Client: Which surface of the target does this binder cover?

Consultant: A patch of loops and short helical stretches on a bacterial thioredoxin domain-containing protein. The binder, a 68-residue minibinder, meets it with its second and third helices. The structures and binding effects are all predictions from modelled interfaces, not measurements.

Client: The target sequence is MALMQSTMLTLGTKAPDFSLTDVVSGQNVSLDTFKNKKALLVMFICRHCPYVQHVKEELARIGKDYKDKDIGIVSISSNDPASYPQDAPESLREMAEEEGFTFPLLFDETQAVAKEYTAVCTPDFFLFDKERKLAYRGQLDDSRPGNNFPTDGHDLRNAIDNVLNDESVTDNQKPSSGCSIKWKESN

The starting binder is QSIIELLIRLLERMRASAPEAQDWAEFLREVREENGGDLSPEQLQFLVQMVIEFLRNYIREKLAAAQQ

Modelled complex:
Amino acid sequence: MALMQSTMLTLGTKAPDFSLTDVVSGQNVSLDTFKNKKALLVMFICRHCPYVQHVKEELARIGKDYKDKDIGIVSISSNDPASYPQDAPESLREMAEEEGFTFPLLFDETQAVAKEYTAVCTPDFFLFDKERKLAYRGQLDDSRPGNNFPTDGHDLRNAIDNVLNDESVTDNQKPSSGCSIKWKESN
Amino acid sequence: QSIIELLIRLLERMRASAPEAQDWAEFLREVREENGGDLSPEQLQFLVQMVIEFLRNYIREKLAAAQQ
Repeated sequence: MALMQSTMLTLGTKAPDFSLTDVVSGQNVSLDTFKNKKALLVMFICRHCPYVQHVKEELARIGKDYKDKDIGIVSISSNDPASYPQDAPESLREMAEEEGFTFPLLFDETQAVAKEYTAVCTPDFFLFDKERKLAYRGQLDDSRPGNNFPTDGHDLRNAIDNVLNDESVTDNQKPSSGCSIKWKESN
Repeated sequence: QSIIELLIRLLERMRASAPEAQDWAEFLREVREENGGDLSPEQLQFLVQMVIEFLRNYIREKLAAAQQ
């Protein structure tokens, strides 16, 4: 059974650090890269996962819509590319370029960042406030491949807007659903 | 048999050579169960297009591996 729901990391948890390479630009991106942004969104994604494929166009729209807002956006892929070659860095680069992602897509080769975030599935969304305390860990929206809800990012976008406007984020956070992260045997 | 059921069976047969196919088979099972299979023609076409794109990527990866 590959379907996983995200777990609830304790709200208020400080953002774990990262320093990883963006598969598109080849540049290093870290938590410090976004130090001057009011909000930070960290998304765990991959290419092979149908749940990510279902929402990828909305992820791209979020990147575009919030590009000029006071939020840093970063995505991280942590799957083992030996067992899942569609999640290898070159394949990830192709997806990011095809979809027009305006945010970096980082490759977590050692999977240490996924462990520190307690990420469990793709997609898995972590929204941090200006103090880098976790404010939202939940689903993108109610859209599922078999229902008629639009893939409009409703839940995540509301949380982002609340953080940007210094408004409280709802405590009623529905978990994200997706494919389990594909761990190396050593992990 | 619906086209979703046929795709699930195909993907399950592929899992030994493409572990990614297992996640796609489970995704399609969730779709079938969520609405009892009452998908609009547009929803069905979109799902089929998603599976076709996955299969294209799988074939491309296999061809690249064979050229090494």

Each variant is compared with the incumbent, the best design so far. Would Leu39Gly be a gain or a loss for binding?

Consultant: Neither is predicted, so the start remains the incumbent. Leu39, in a binder loop, only grazes target Gly146. Glycine gives that up, and binder Asn35 loses its hold on Gly146 too, apparently at little cost.

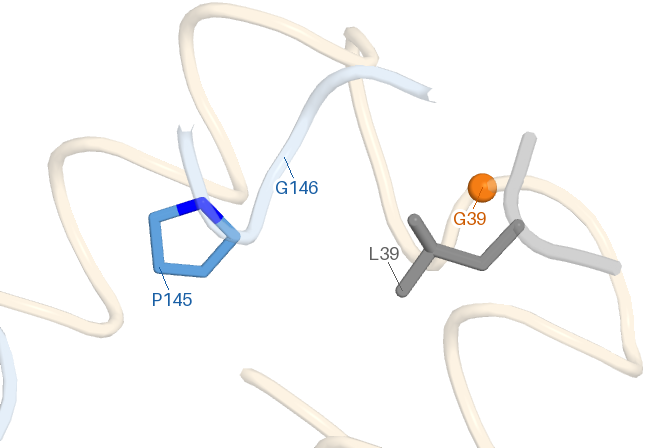
Leu39Gly near target Pro145 and Gly146, with the old side chain gray, the new residue orange and the target's residues blue. Only one of the repeated predictions is pictured each time, with dashes for its possible hydrogen bonds; only those that persist from model to model count as bonds in the text.

Client: Say whether Asp23Tyr/Glu34Gln raises binding.

Consultant: It doesn't; predicted binding falls sharply, and the variant finds no reliable placement. In helix 2, Asp23 hydrogen-bonds to target His48 and forms a salt bridge with Lys182, whereas Glu34 only brushes the target. A bulky, neutral tyrosine at 23 is the likelier culprit, though both changed together.

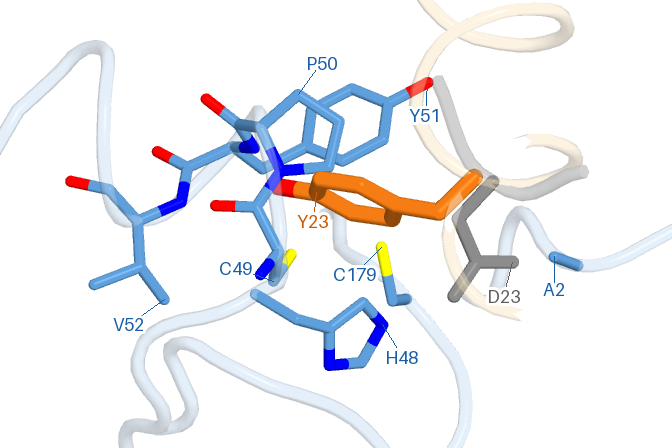
Asp23Tyr overlaid on the earlier design's pose, near target Ala2, His48, Pro50 and Cys179.

Client: Is Phe54Tyr an upgrade or a downgrade?

Consultant: A predicted downgrade. Either ring, on helix 3, rests against target Gln86, and the added hydroxyl finds no partner. Binder Glu20 also loses its hydrogen bond to the Gln86 backbone, but the contacts leave the cause uncertain.

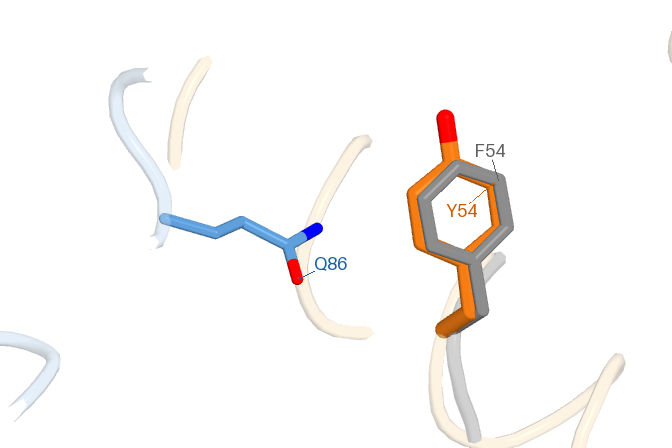
Phe54Tyr beside target Gln86.

Client: Does Glu61Phe tend to improve or spoil binding?

Consultant: It is expected to improve it, and becomes the incumbent. The helix 3 glutamate hardly reaches the target, while phenylalanine lies against target Pro85 and Ser91. Aromatic rings pack well on proline, which plausibly outweighs losing binder Glu20's bond to Gln86 and Trp24's contact with Gln53.

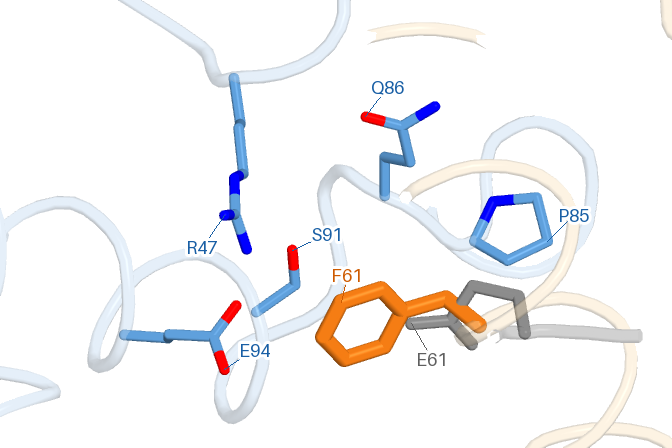
Glu61Phe among target Pro85, Gln86, Ser91 and Glu94.

Client: Does Glu30Gln bind more tightly or more loosely than the incumbent?

Consultant: About as well, by prediction, so it is set aside. Both side chains hydrogen-bond from helix 2 to target Tyr51, suggesting the charge is dispensable.

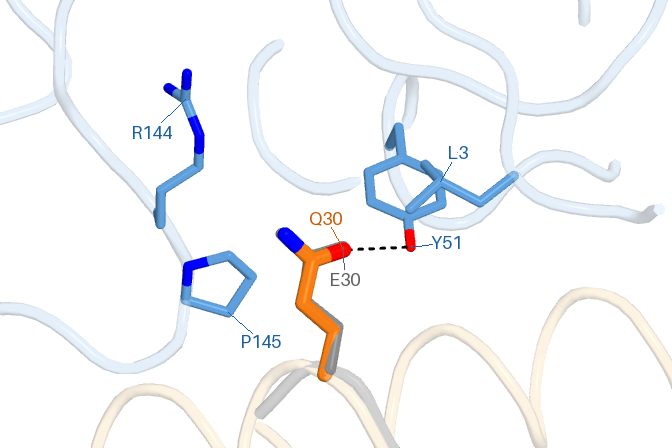
Glu30Gln near target Tyr51, Arg144 and Pro145.

Client: Would Asp23Glu/Leu39Arg be a gain or a loss?

Consultant: Neither, in the model, and the incumbent stays. The longer acid keeps the bonds to target His48 and Lys182, consistent with a carboxylate suiting this spot. Arg39 newly reaches the target's Gly146 backbone, with no net benefit for the pair.

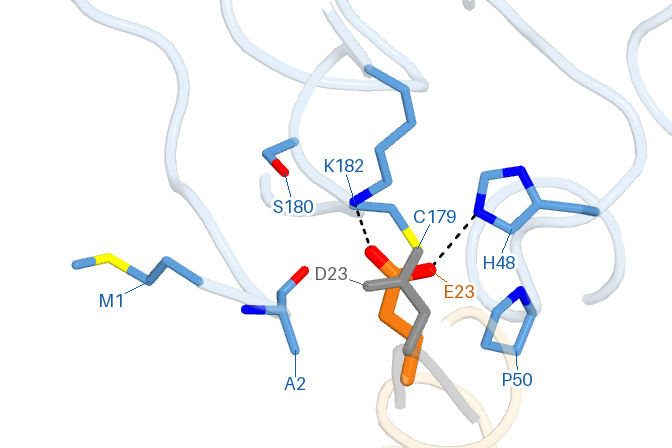
Asp23Glu near target Ala2, His48, Cys179 and Lys182.

Client: Say whether Phe27Ile/Phe61Thr raises binding.

Consultant: It doesn't; the computed drop is large. Ile27, in helix 2, still touches target Pro50, Tyr51 and Pro145, but Thr61 abandons Pro85 and Ser91. Losing that ring probably hurts, and the branched isoleucine may also fit less well.

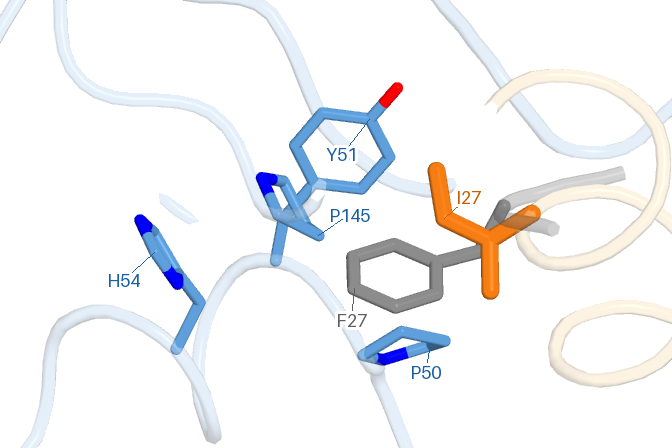
Phe27Ile near target Pro50, Tyr51, His54 and Pro145.

Client: Is Glu26Asp/Asn35His an upgrade or a downgrade?

Consultant: A predicted sideways move, and not kept. The shorter Asp26 lets go of target Ala2. His35, also in helix 2, preserves the hydrogen bond to the target's Gly146 backbone and adds contact with Asn147.

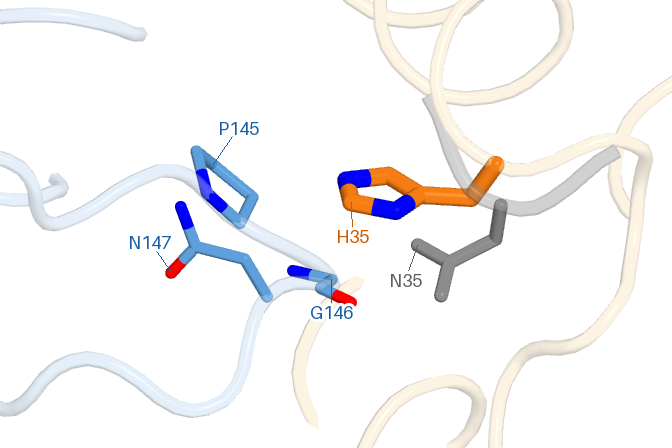
Asn35His beside target Pro145, Gly146 and Asn147.

Client: Does Phe61Tyr improve or spoil binding?

Consultant: It seems to do neither in the model, so phenylalanine stays. Tyrosine retains the packing on target Pro85 and Ser91 and adds a hydrogen bond to Glu94. The ring appears to be what counts; the new bond may merely replace one with water.

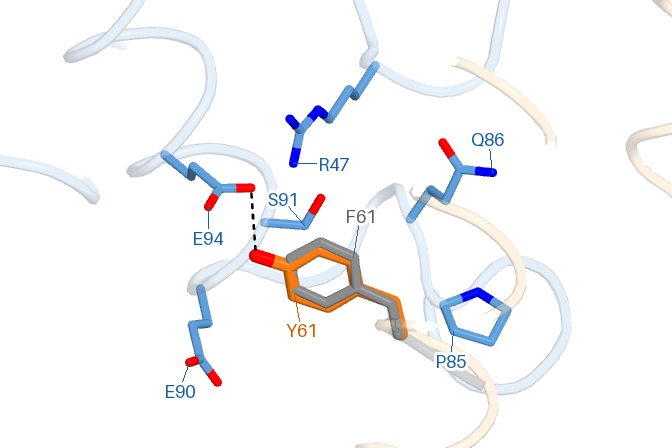
Phe61Tyr near target Pro85, Ser91 and Glu94.

Client: Does Glu30Trp/Phe54Gln bind more tightly or more loosely?

Consultant: It is expected to bind about as well, leaving the incumbent in place. Trp30 trades the hydrogen bond to target Tyr51 for packing against Tyr51 and Arg144. Gln54 hydrogen-bonds to target Gln53 and Gln86, and binder Glu20 re-engages Gln86. Position 54 can evidently be polar, at least alongside Trp30.

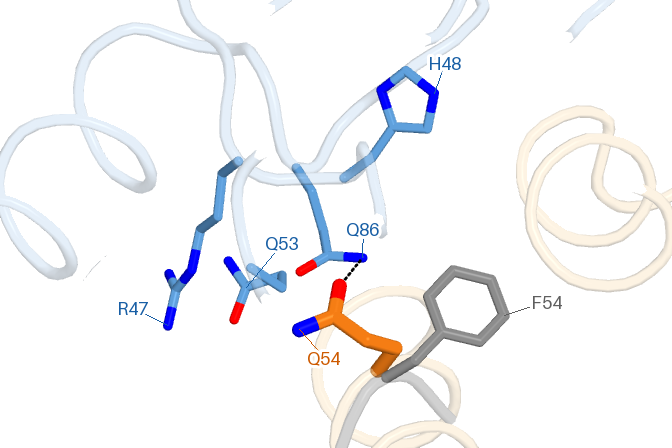
Phe54Gln near target Arg47, His48, Gln53 and Gln86.

Client: Would Asn35Gln/Phe46Tyr be a gain or a loss?

Consultant: A predicted gain, and both mutations are carried forward. Gln35 holds target Gly146 much as asparagine does. Phe46, on helix 3, has no lasting contact, whereas tyrosine hydrogen-bonds to target His54 and packs against it and Pro145. Binder Met50 also reaches Pro50. The new contacts point toward Tyr46, although no variant separates the two.

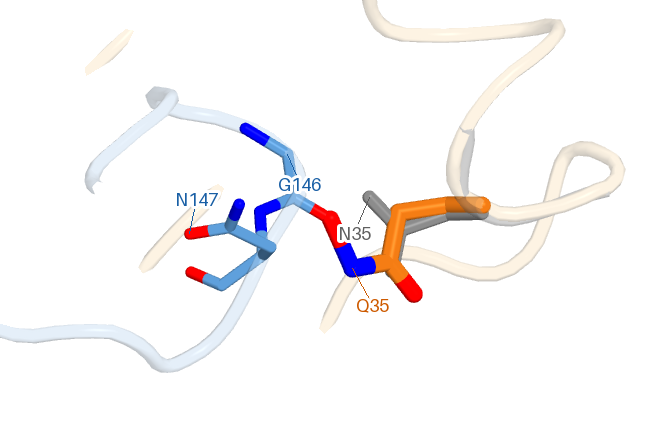
Asn35Gln beside target Gly146 and Asn147.

Client: Say whether Val31Pro/Tyr58Phe raises binding.

Consultant: It doesn't; predicted binding is far poorer, with no trustworthy bound arrangement. Val31 sits against target Pro145, while Tyr58 only skims Gln86. Proline lacks the backbone NH a helix needs, so distortion of helix 2 is a reasonable but unproven explanation.

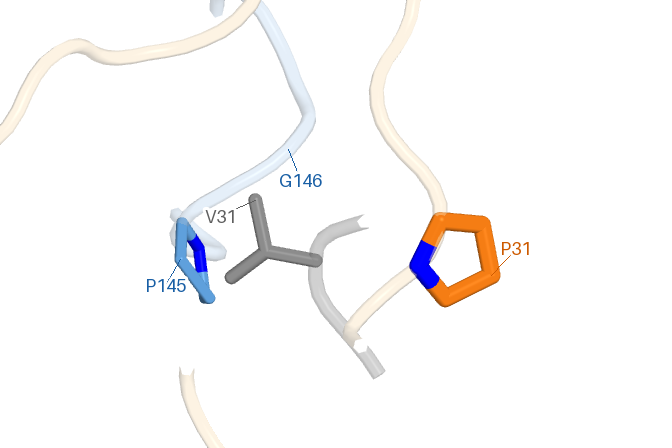
Val31Pro near target Pro145 and Gly146.

Client: Is Glu34Gln/Gln35His an upgrade or a downgrade?

Consultant: Neither is predicted, and it is left behind. Gln34 drops the contact with target Arg144, and His35 touches Gly146 without the hydrogen bond. Since Glu34Gln is tolerated here, Asp23Tyr looks more responsible for the earlier collapse.

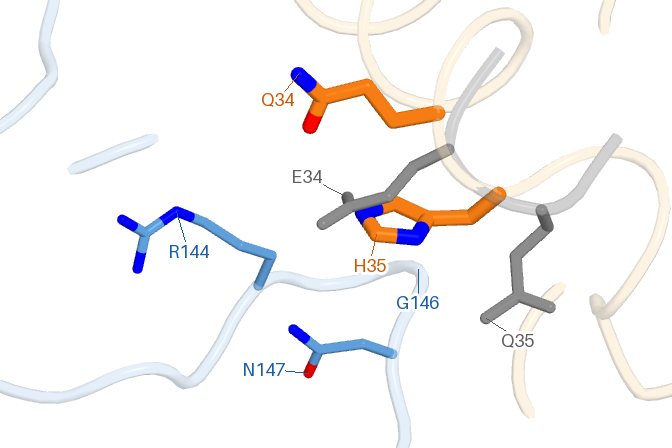
Glu34Gln/Gln35His near target Arg144, Gly146 and Asn147.

Client: Does Phe27Met improve or spoil binding?

Consultant: The prediction is an improvement, making this the incumbent. Methionine touches the same target residues, Pro50, Tyr51 and Pro145. Meanwhile binder Glu20 gains contacts with Pro85 and the Gln86 backbone, and Val31 with Gly146. A flexible, unbranched hydrophobic chain may let the helix settle more snugly.

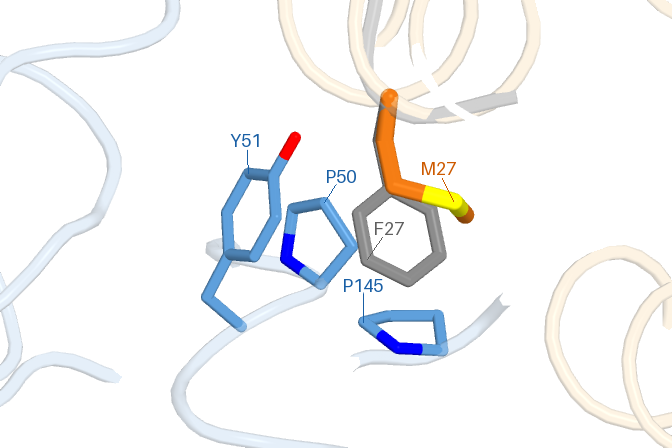
Phe27Met among target Pro50, Tyr51 and Pro145.

Client: Does Gln43Asn bind more tightly or more loosely?

Consultant: Computed binding is about the same, so glutamine stays. The shorter amide on helix 3 keeps the hydrogen bond to target Asn148 but misses the Gly146 backbone, a bond that seems expendable.

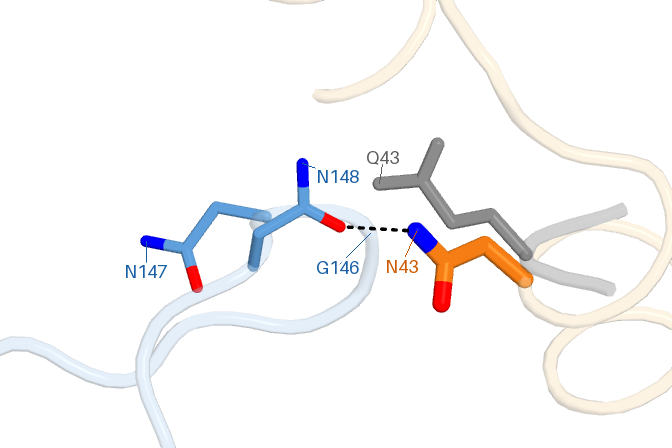
Gln43Asn near target Gly146, Asn147 and Asn148.

Client: Would Glu20Ser/Gln43Asn be a gain or a loss?

Consultant: Neither, by prediction, and the incumbent holds. Ser20, in helix 2, still packs on target His48 and Tyr84, loses Pro85, and bonds to Gln86's side chain instead of its backbone. Asn43 keeps both hydrogen bonds here, while binder Gln35 loses its bond to Gly146.

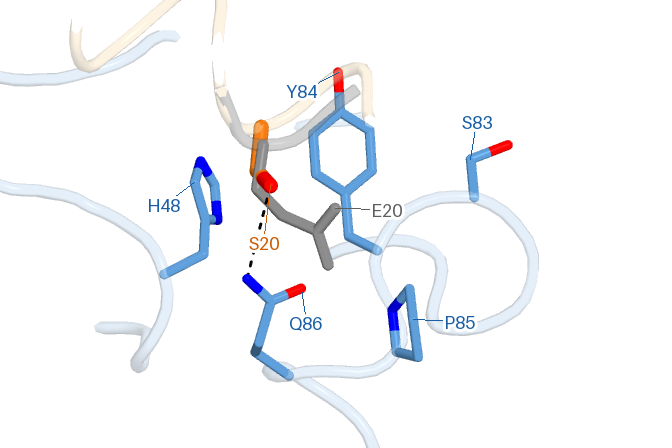
Glu20Ser near target His48, Tyr84, Pro85 and Gln86.

Client: Say whether Asn57Leu/Tyr58Thr raises binding.

Consultant: It does in the model, and both mutations join the incumbent. The original helix 3 residues make only glancing contact. Leu57 now packs against target Arg47 and Gln86, probably using their nonpolar stems, and Thr58 hydrogen-bonds to Gln86. Either or both could account for the gain.

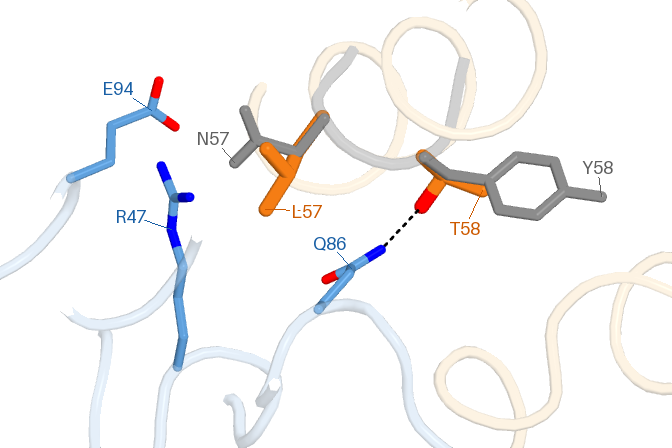
Asn57Leu/Tyr58Thr near target Arg47, Gln86 and Glu94.

Client: Is Gln35His/Gln43Glu an upgrade or a downgrade?

Consultant: A sideways move in the predictions, so it is not adopted. His35 keeps the bond to target Gly146 and adds packing on it and Asn147. Glu43 still touches Asn148 but loses both hydrogen bonds, perhaps because a carboxylate cannot donate them as an amide does.

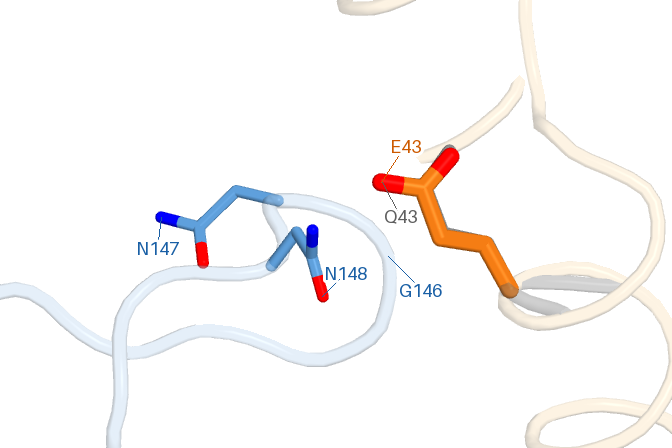
Gln43Glu near target Gly146, Asn147 and Asn148.

Client: Which design comes out best overall?

Consultant: The one carrying Phe27Met/Asn35Gln/Phe46Tyr/Asn57Leu/Tyr58Thr/Glu61Phe. It is predicted to bind far better than the start, with a confidently modelled interface.

Its sequence is QSIIELLIRLLERMRASAPEAQDWAEMLREVREEQGGDLSPEQLQYLVQMVIEFLRLTIRFKLAAAQQ

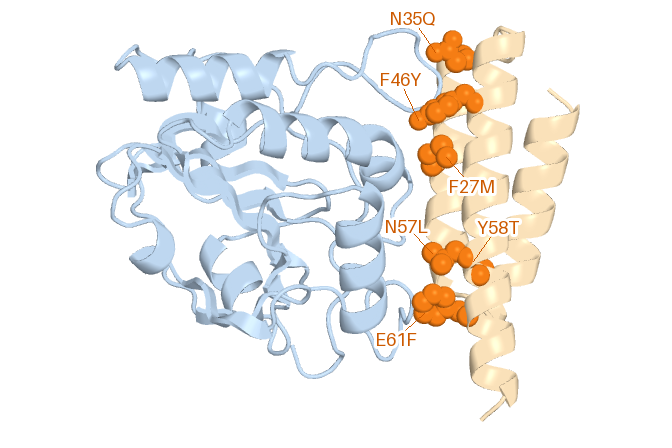
The final complex, with the target pale blue, the binder pale orange and side chains that differ from the start as orange spheres.

Client: So what does this target want from a binder?

Consultant: The predictions favor a nonpolar center with well-placed polar partners. On helix 2, that means an acid at 23 for target His48 and Lys182, Trp24 against Pro50 and Gln53, and methionine at 27 among Pro50, Tyr51 and Pro145. On helix 3, they favor an aromatic ring at 61 over target Pro85 and Ser91. Tyr46 bonding to target His54, and Leu57 and Thr58 around Gln86, also feature, though each arrives in a paired change. Binder Trp24, Met50 and Arg60, which forms a salt bridge with target Glu94, sit at the interface but are never varied.

Binder positions 35, 39 and 43, facing the target's Gly146 loop, appear forgiving, as do 20 and 30, and an extra hydrogen bond does not by itself guarantee a predicted gain. The predictions argue against tyrosine at 54 and, less directly because the evidence comes from double mutations, against a bulky neutral residue at 23, proline within helix 2, and isoleucine at 27 combined with loss of the ring at 61.